# Two Helices on a Charged, Aromatic Site of a Bacillaceae Hydrolase

How does a small helical protein hold on to a surface that is strongly charged in one spot and ringed with aromatics in the next? The target is a metal-dependent hydrolase of the endonuclease/exonuclease/phosphatase family, from Bacillaceae. Its site mixes arginines and lysines with a few acids and several exposed rings, so neighboring positions on one binder helix can face opposite demands.

Target sequence: MKVSVMTFNIHHGRGTDRRLDLNRIAEMIRKSNADLIGLNEVDRFFSKRSMYRDQISWLAEQLQMEYAFSPSITLKSKNSETARQYGNALLSKFKILKNKSTHIHSSSKFREGRSILETVIEIDSQPLQVLVTHISFNPSSRRKQIQHILKFVELNPLPTVVMGDWNMNPGSKSWRTVAKIMHDVWNISGEDRGFTYPSYRPRKRLDYLFISEDIKVIDTEVVDFMPEASDHLPVLAKLELSTL

Starting binder, 64 residues: MDEEIIKLKLEDFLKYLFDNNPNITKKEMKKESKKFLKEQGVGKKQQKKFMKFVGEFWDFFKDD

Here is the predicted structure of the unmutated complex.
Amino acid sequence: MKVSVMTFNIHHGRGTDRRLDLNRIAEMIRKSNADLIGLNEVDRFFSKRSMYRDQISWLAEQLQMEYAFSPSITLKSKNSETARQYGNALLSKFKILKNKSTHIHSSSKFREGRSILETVIEIDSQPLQVLVTHISFNPSSRRKQIQHILKFVELNPLPTVVMGDWNMNPGSKSWRTVAKIMHDVWNISGEDRGFTYPSYRPRKRLDYLFISEDIKVIDTEVVDFMPEASDHLPVLAKLELSTL
Amino acid sequence: MDEEIIKLKLEDFLKYLFDNNPNITKKEMKKESKKFLKEQGVGKKQQKKFMKFVGEFWDFFKDD
């Protein structure tokens, strides 16, 4: 059973040309034929920077997909009942059976929480766990986020994809910690350095898909035909799930 | 302005600064960050928590 999975940090829809344009994000997703898309830096009514738009709802409608969202920041709205949120999201062509937002407490002096979006997707009556994360620069928060993800995977023995902006280099301490438990898709099938950032002149690999042992990699690519759409490039992986 | 919004703006600024000045020193990054925070209306007394985040960003650059 084959599925195409993409991770994409969309920078609240603002491109390298400083234009706010979600159509470019939708275009990249549509042309890539991705089935499951993990998004980072998604705004929902968040601020003037994104025109107070609900970005994930709009993308889901344009792409005719289901979605889940995990708020990392929630702010009060003074003149509206709607919370102002920023966080991680999943777009899916398949039914989302469960979704949960897990907040990771940080030793940071800011009120920000880091969240992990935890979902179960149904593909041909088979469950797939899909997690979307955005890893902090704060060392304590980063360690707690990674520990939570790995414990989740170990305690829930289903086929699993964990994706997002990990803010780490390949072979780093953080990378080695994750690599003991899960497989870096790019390390299996990538043919080059896999740079995703900055999108206009890529020189760092920050965006990763990690898979459980029971998932096979068919192909990987960095999607680079529209680098102006965000300050990150998406990573696309074609995966093969075991039938059971 | 909400401190979380200022922090997100600061993070974007730091990414931009590093991308356009890959050989930037720690002293230079701190100087530019204080200038940026002042432009956002953050007084010297309140800058301290933001400057700790700047240090964390720098340490990521050094560690990885």

The binder faces this site mainly with its first and third helices. Structures and outcomes alike are computed, not measured: the effect of each mutation is inferred from a modelled interface. Each trial changes the baseline, the best design so far.

## The first helix and the arginine-rich loops

Q: Trial 1 makes four mutations in the binder's first helix: Lys7→Arg, Leu8→Ile, Lys15→Ile and Phe18→His. Lys7 lies on target Phe110 and forms a salt bridge with target Glu112. Leu8 sits on Phe46 and Tyr86, Lys15 pairs with Glu41 and touches Phe137 and Tyr197, and Phe18 only grazes Arg203 and Lys204. What happens to predicted affinity?

A: It falls by a large margin, and the starting design remains the baseline. The variant has no reliably modelled placement, so its new contacts can't be read. One likely factor is that isoleucine at 15 has no charge to offer Glu41, but four changes came together and none can be blamed alone.

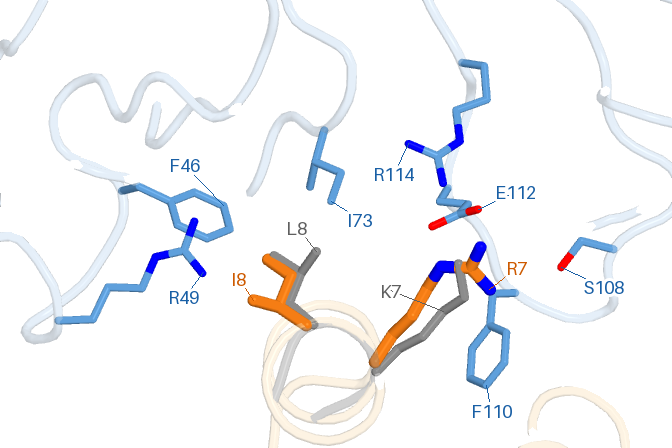
Close-up of Leu8→Ile and Lys7→Arg, with the variant laid onto the earlier design's pose; old side chains are gray, new ones orange, and target residues, including Phe46, Phe110 and Glu112, blue. In every panel, a dashed line is a polar contact in that particular model; only those that persist from model to model count as bonds in the text.

Q: Trial 2 makes Tyr16→Asp and Asp19→Gln in the first helix, and Phe53→Tyr and Glu56→Ile in the third. Tyr16 has no steady target contact. Asp19 hydrogen-bonds to target Tyr197 and forms a salt bridge with Arg203. Phe53 hardly reaches Phe110, while Glu56 hydrogen-bonds to Asn138 and touches Pro139. Does the exchange pay?

A: The set is predicted to strengthen binding, and all four mutations join the baseline. Asp16 now forms salt bridges with target Arg14 and Arg18. Gln19 hydrogen-bonds to the backbone of Thr16 and touches Tyr200, Tyr53 rests on Phe110 and Phe137, and Ile56 rests on Phe137. An acid facing two arginines probably helps, though the trial can't separate its share from the others'.

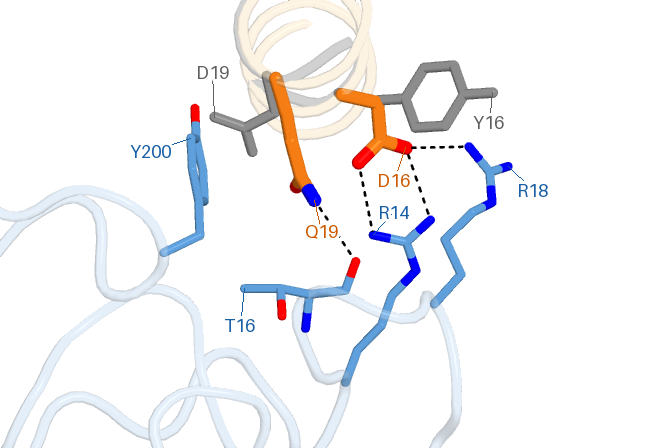
Close-up of Asp19→Gln and Tyr16→Asp, with the old binder laid onto the new pose, near target Arg14, Thr16, Arg18 and Tyr200.

Q: Trial 3 makes a single mutation, Asn20→Asp, at the end of the first helix. Asn20 has no steady contact with the target. Does a negative charge matter here?

A: Predicted affinity rises again, and Asp20 is carried forward. It forms a salt bridge with target Arg18, which Asp16 now touches as well, while the binder's Asp63 loses its salt bridge with Arg201. Because this is the only mutation, the gain belongs to it, and the likely reason is the attraction between opposite charges.

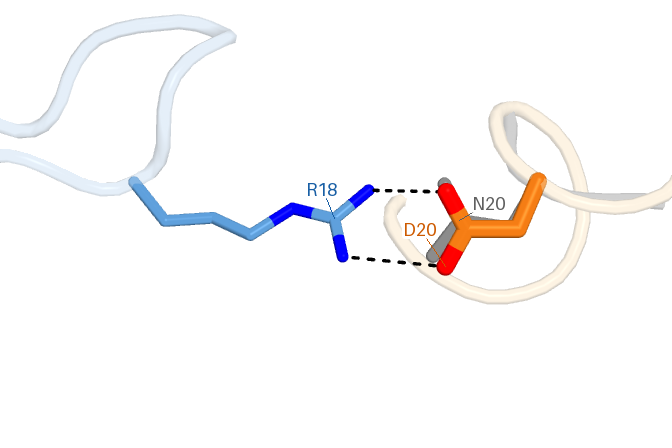
Close-up of Asn20→Asp, with target Arg18.

Q: Trial 4 makes Ile5→Val, Lys7→Leu and Lys9→Phe in the first helix, and Asp64→Gln in the tail. Ile5 packs against target Phe46 and Leu75. Lys7 touches Phe110 and pairs with Glu112, but sits near the like-charged Arg114. Lys9 has no steady contact, and Asp64 scarcely meets Arg203 and Lys204. What does the target make of the change?

A: The four together are predicted to strengthen binding, and they become part of the baseline. Val5 keeps Leu75 but not Phe46, Leu7 covers Phe110 and Glu112, Phe9 lies against Arg49, and Gln64 stays marginal. Elsewhere, Glu3 gains a hydrogen bond to the backbone of Arg111. Leucine at 7 may help by removing a positive charge from near Arg114, but the gain is shared.

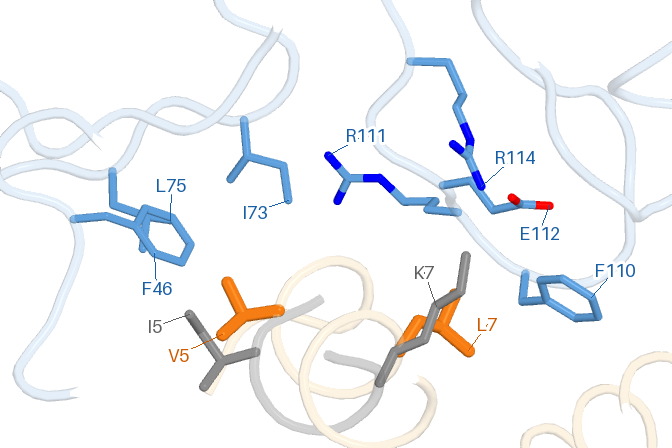
Close-up of Lys7→Leu and Ile5→Val, near target Leu75, Phe110, Glu112 and Arg114.

## Salt bridges and rings along both helices

Q: Trial 5 makes Leu8→Phe, Asp12→Asn and Lys15→Tyr in the first helix, and Phe61→Val in the third. Leu8 touches target Phe46, Arg49 and Tyr86. Asp12 forms a salt bridge with Arg49, though Glu41 is uncomfortably close. Lys15 pairs with Asp231 and touches Tyr197, and Phe61 packs against Phe137 and Tyr197. Can larger or neutral side chains take over?

A: Predicted affinity falls sharply, and the baseline stays. Again the model settles on no dependable placement, so there are no new contacts to compare. Neither asparagine at 12 nor tyrosine at 15 can supply the charge for the old salt bridges, which is a plausible part of the loss.

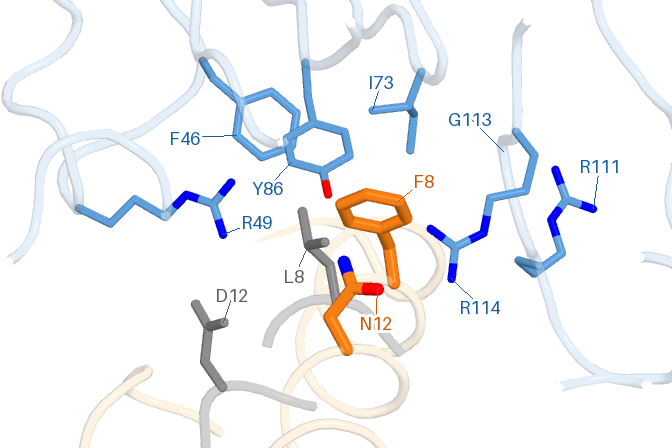
Close-up of Leu8→Phe and Asp12→Asn, near target Phe46, Arg49 and Tyr86.

Q: Trial 6 makes Leu8→Ile and Asp16→Gln in the first helix, and Lys49→Glu and Phe57→Glu in the third. Leu8 touches target Phe46, Arg49 and Tyr86, and Asp16 pairs with Arg14 and touches Arg18. Lys49 hydrogen-bonds to the backbone of Lys109 and lies on Phe110, while Phe57 packs against Phe137. How does the interface respond?

A: This combination is predicted to weaken binding greatly, so the baseline is unchanged. Ile8 reaches Ile73 and Tyr86 but loses Phe46 and Arg49. Gln16 keeps only Arg18, Glu49 keeps only Phe110, and Glu57 still touches Phe137. A charged side chain against that ring is probably a poor substitute for an aromatic one, although the trial doesn't isolate it.

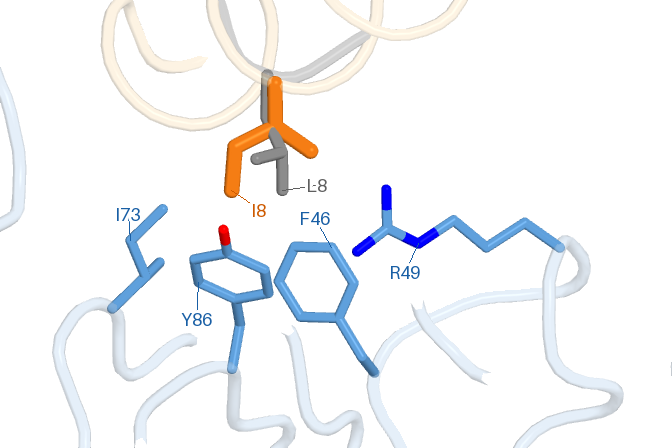
Close-up of Leu8→Ile, near target Phe46, Arg49, Ile73 and Tyr86.

Q: Trial 7 makes Glu3→Gln, Phe9→Met, Asp12→Phe and Gln19→Arg, all in the first helix. Glu3 hydrogen-bonds to the backbone of target Arg111, and Phe9 lies on Arg49. Asp12 pairs with Arg49 near Glu41, and Gln19 hydrogen-bonds to the backbone of Thr16 and touches Tyr200. Is more bulk an advantage?

A: The variant is predicted to weaken binding, and the baseline holds. Gln3 keeps its contacts and Phe12 gathers several, touching His11, Glu41, Arg49 and Tyr86. Met9, however, has no steady contact, and Arg19 keeps Tyr200 but comes close to Arg18. Repulsion between those two arginines may contribute.

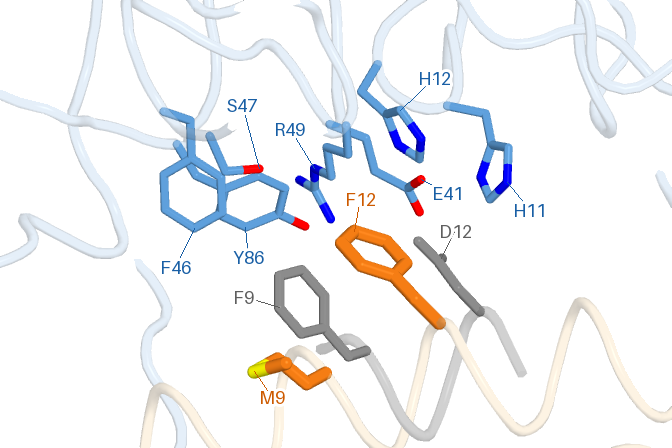
Close-up of Asp12→Phe and Phe9→Met, near target His11, Glu41, Arg49 and Tyr86.

Q: Trial 8 makes Glu4→Met, Glu11→Val and Lys15→Leu in the first helix, and Phe61→Met in the third. Glu4 touches target Ile73 and forms a salt bridge with Arg111. Glu11 has only the like-charged Glu41 nearby, Lys15 pairs with Asp231 and touches Tyr197, and Phe61 packs on Phe137 and Tyr197. Can greasy side chains replace the charges?

A: Predicted affinity drops a long way, leaving the baseline as it was. Met4 touches Ile73, Arg111 and Glu112, Val11 and Leu15 make only marginal contact, and Met61 keeps Tyr197 but loses Phe137. Losing the salt bridges of Glu4 and Lys15 is a likely cost, shared in unknown proportion with the other changes.

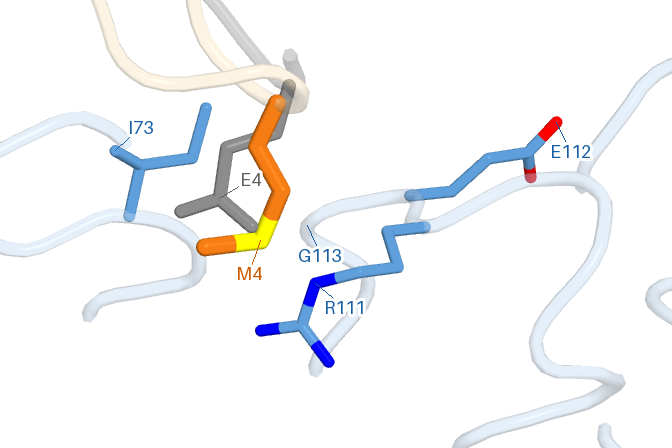
Close-up of Glu4→Met, near target Ile73, Arg111, Glu112 and Gly113.

Q: Trial 9 makes Glu4→Met and Glu11→Ala in the first helix, and Phe57→Tyr and Phe60→Met in the third. Glu4 pairs with target Arg111, Glu11 sits near Glu41, and Phe57 packs on Phe137. Phe60 touches Phe137, Asn167, Met168 and Leu206, and its backbone hydrogen-bonds to Lys204. What follows?

A: Binding is predicted to weaken greatly, and the baseline is kept. Met4 touches Ile73, Arg111 and Glu112 without a salt bridge, and Ala11 reaches nothing steadily. Tyr57 remains on Phe137, while Met60 keeps its backbone bond but loses Met168 and Leu206. The missing charge at 4 may again matter, but it isn't tested alone.

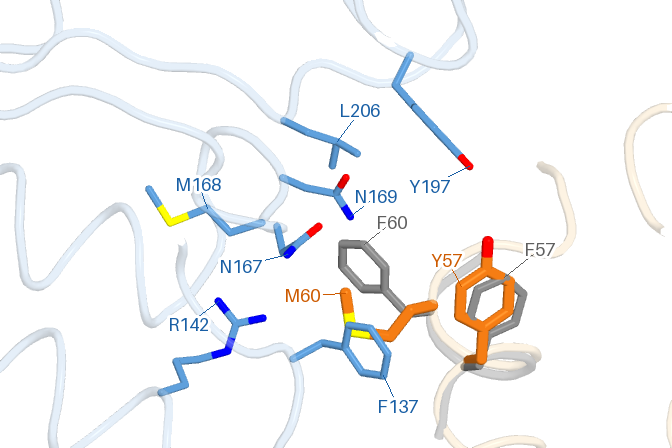
Close-up of Phe60→Met and Phe57→Tyr, near target Phe137, Asn167, Met168 and Leu206.

Q: Trial 10 makes Phe9→Tyr and Gln19→Arg in the first helix, and Tyr53→Phe and Phe61→His in the third. Phe9 lies on target Arg49, and Gln19 hydrogen-bonds to the backbone of Thr16 and touches Tyr200. Tyr53 covers Phe110 and Phe137, and Phe61 covers Phe137 and Tyr197. Do small changes in polarity help?

A: Predicted affinity falls, so nothing is carried forward. The local contacts look good: Tyr9 adds a hydrogen bond to Ser47, His61 adds one to Tyr197, and Phe53 keeps both rings. Arg19 keeps its old contacts too, but crowds the like-charged Arg14 and Arg18, which may offset the additions.

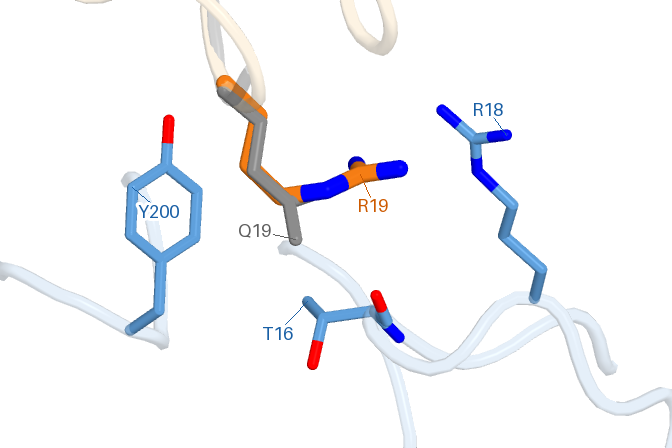
Close-up of Gln19→Arg, near target Thr16, Arg18 and Tyr200.

## The third helix over Phe110 and Phe137

Q: Trial 11 makes one mutation, Phe57→Met, in the third helix. Phe57 packs against target Phe137. Will a flexible greasy side chain do the same job?

A: It is predicted to weaken binding, and the baseline keeps Phe57. Met57 still touches Phe137, but nearby Ile56 loses Phe110 and Asn138, and Lys49 loses its hydrogen bond to the backbone of Lys109. With only one mutation, the loss is its own; methionine's lack of an aromatic ring is a likely reason.

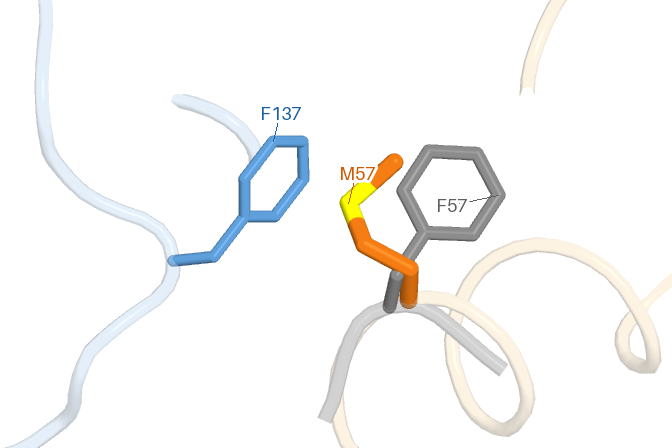
Close-up of Phe57→Met, with target Phe137.

Q: Trial 12 also makes one mutation, Lys52→Met, in the third helix. Lys52 touches target Lys109 despite their like charges. Is removing the repulsion worthwhile?

A: Predicted affinity is essentially unchanged, and the baseline stays. Met52 leaves Lys109 and touches Phe110 instead. That looks favorable on paper, and the contacts don't explain why no gain appears.

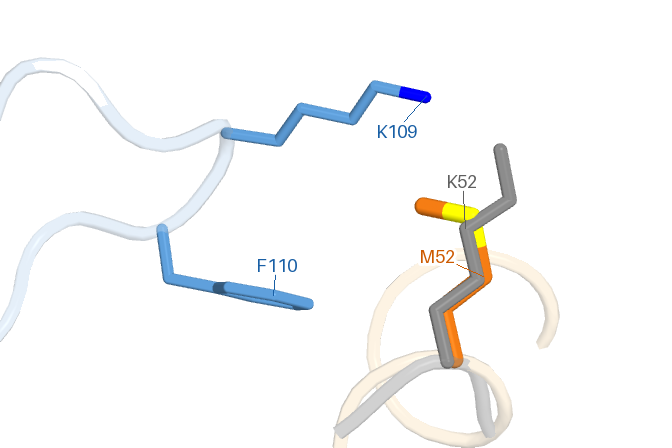
Close-up of Lys52→Met, near target Lys109 and Phe110.

Q: Trial 13 makes Glu3→Pro and Gln19→Arg in the first helix, Asn21→Tyr in the loop after it, and Asp59→Lys in the third helix. Glu3 hydrogen-bonds to the backbone of target Arg111, and Gln19 to that of Thr16. Asn21 and Asp59 have no steady contact. Which way does the balance tip?

A: The set is predicted to weaken binding, and the baseline survives. Pro3 touches Phe110 but loses the bond to Arg111. Arg19 keeps Tyr200, loses Thr16 and nears Arg18, while Tyr21 and Lys59 still reach nothing. The lost hydrogen bonds may explain part of the decline.

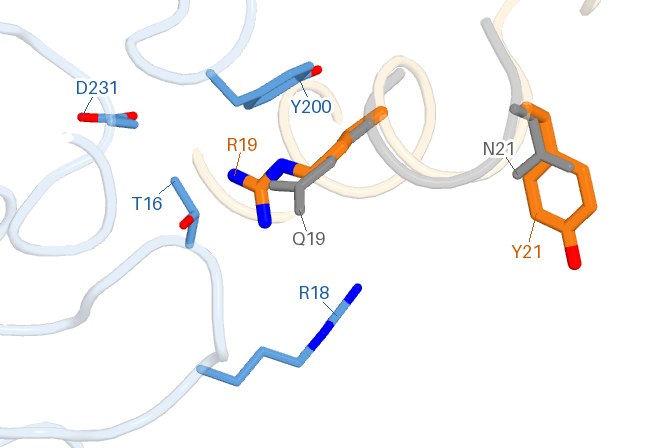
Close-up of Gln19→Arg and Asn21→Tyr, near target Thr16, Arg18, Tyr200 and Asp231.

## Where both helices share the site

Q: Trial 14 makes Asp2→Glu in the opening loop, Lys15→Tyr in the first helix, and Lys49→Gln and Tyr53→Phe in the third. Asp2 grazes target Leu75, and Lys15 pairs with Asp231 and touches Tyr197. Lys49 hydrogen-bonds to the backbone of Lys109 and touches Phe110, and Tyr53 covers Phe110 and Phe137. Can tyrosine stand in for lysine at 15?

A: Predicted affinity falls heavily, and the baseline is retained. Tyr15 stays on Tyr197, hydrogen-bonds to Asn167 and makes a backbone hydrogen bond to Tyr197, but its salt bridge is gone. Glu2, Gln49 and Phe53 largely keep their contacts. An unmet charge on Asp231 is a plausible cost.

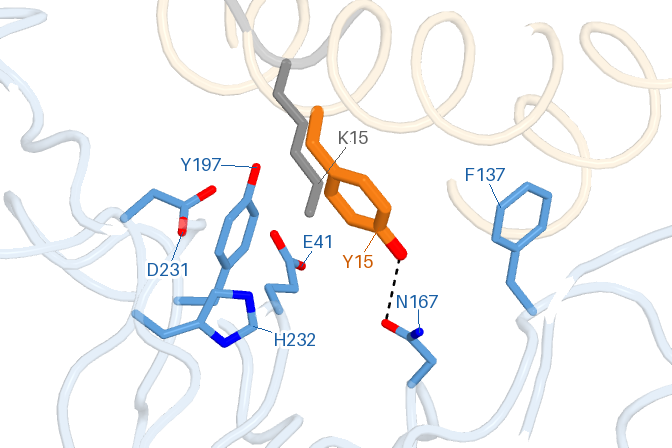
Close-up of Lys15→Tyr, near target Asn167, Tyr197 and Asp231.

Q: Trial 15 makes Asp59→Lys alone, in the third helix. Asp59 has no steady target contact. Does reversing its charge matter?

A: Predicted affinity holds steady, and the baseline stays. Lys59 doesn't reach the target either, which fits the flat result.

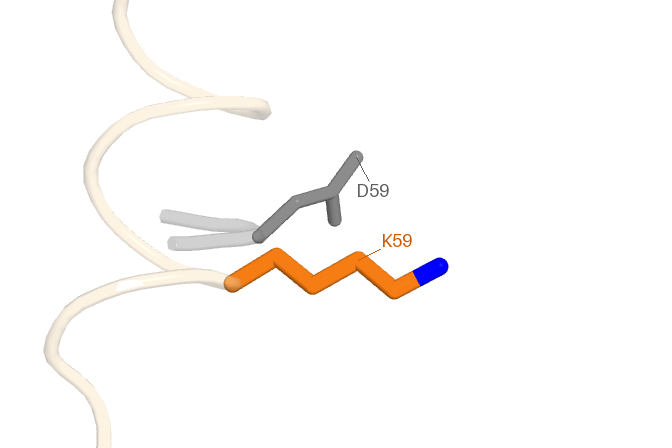
Close-up of Asp59→Lys, where no target residue is close enough to be drawn.

Q: Trial 16 makes Glu3→Asp, Leu8→Gln and Asp16→Trp in the first helix, and Phe60→Asn in the third. Glu3 hydrogen-bonds to the backbone of target Arg111, Leu8 touches Phe46, Arg49 and Tyr86, and Asp16 pairs with Arg14. Phe60 packs on Phe137, Asn167, Met168 and Leu206. What becomes of these contacts?

A: The variant is predicted to weaken binding by a wide margin, so the baseline remains. Asp3 hardly meets Arg111. Gln8 hydrogen-bonds to Arg49 and Tyr86 but loses Phe46. Trp16 covers His11, Gly15, Thr16 and Arg18 without a salt bridge, and Asn60 keeps Phe137 but loses Met168 and Leu206. Polar side chains probably suit the greasy spots at 8 and 60 poorly.

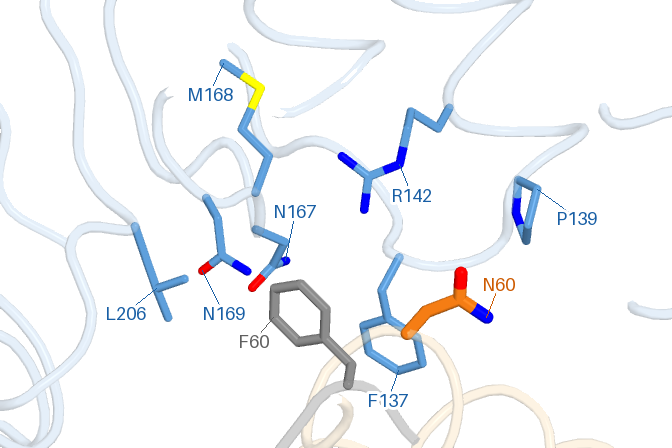
Close-up of Phe60→Asn, near target Phe137, Asn167, Met168 and Leu206.

Q: Trial 17 makes Leu7→Lys and Gln19→Asp in the first helix, and Tyr53→Phe and Ile56→Glu in the third. Leu7 touches target Phe110 and Glu112, and Gln19 hydrogen-bonds to the backbone of Thr16. Tyr53 covers Phe110 and Phe137, and Ile56 covers those two rings and Asn138. Do added polar bonds repay the exchange?

A: Predicted affinity falls, and the baseline stands. Lys7 forms a salt bridge with Glu112, Asp19 hydrogen-bonds to Tyr200, and Glu56 hydrogen-bonds to Asn138, but Phe53 and Glu56 both lose Phe110. Charge in place of greasy contact at 7 and 56 is a likely drawback.

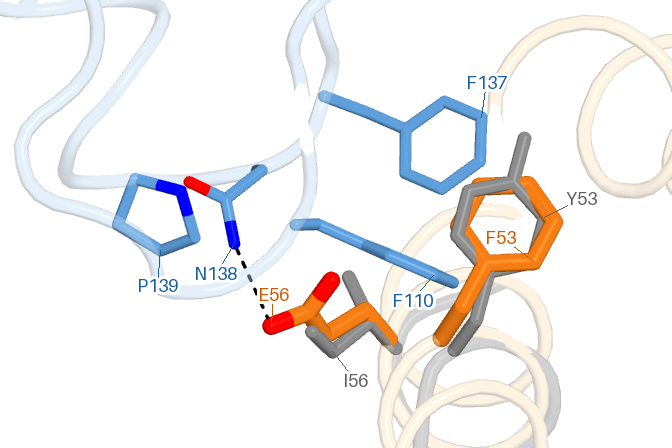
Close-up of Ile56→Glu and Tyr53→Phe, near target Phe110, Phe137, Asn138 and Pro139.

## The finished interface

The best design overall is the one produced by trial 4, predicted to bind far more strongly than the start.

Final binder: MDEEVILLFLEDFLKDLFQDNPNITKKEMKKESKKFLKEQGVGKKQQKKFMKYVGIFWDFFKDQ

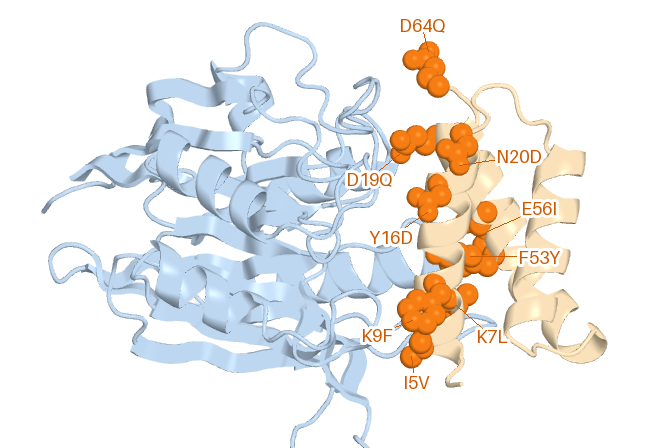
The whole final complex, with the target pale blue, the binder pale orange, and side chains that differ from the start shown as orange spheres.

## What this target wants from a binder

The predictions favor acids at the end of the first helix, where Asp16 and Asp20 meet target Arg14 and Arg18. Only Asp20 is proven alone. Arginine at 19 appears only in weakened variants, always with other mutations, so a neutral glutamine there is the safer choice.

Farther up that helix, they favor Glu4 facing Arg111, Asp12 facing Arg49 and Lys15 facing Asp231. Every uncharged replacement tried at these positions comes with a predicted loss, but always in company. Leucine is favored at 7 and 8, again on combined evidence.

On the third helix, the target's Phe110 and Phe137 call for greasy or aromatic side chains: Tyr53, Ile56, Phe57, Phe60 and Phe61. Phe57 has the clearest support, since methionine alone weakens predicted binding. Positions 52 and 59 tolerate the single changes tried.

What to avoid is positive charge beside Arg14 and Arg18, polar or charged groups against the rings, and trading a salt bridge for mere bulk. A new contact or hydrogen bond is no guarantee of a predicted gain.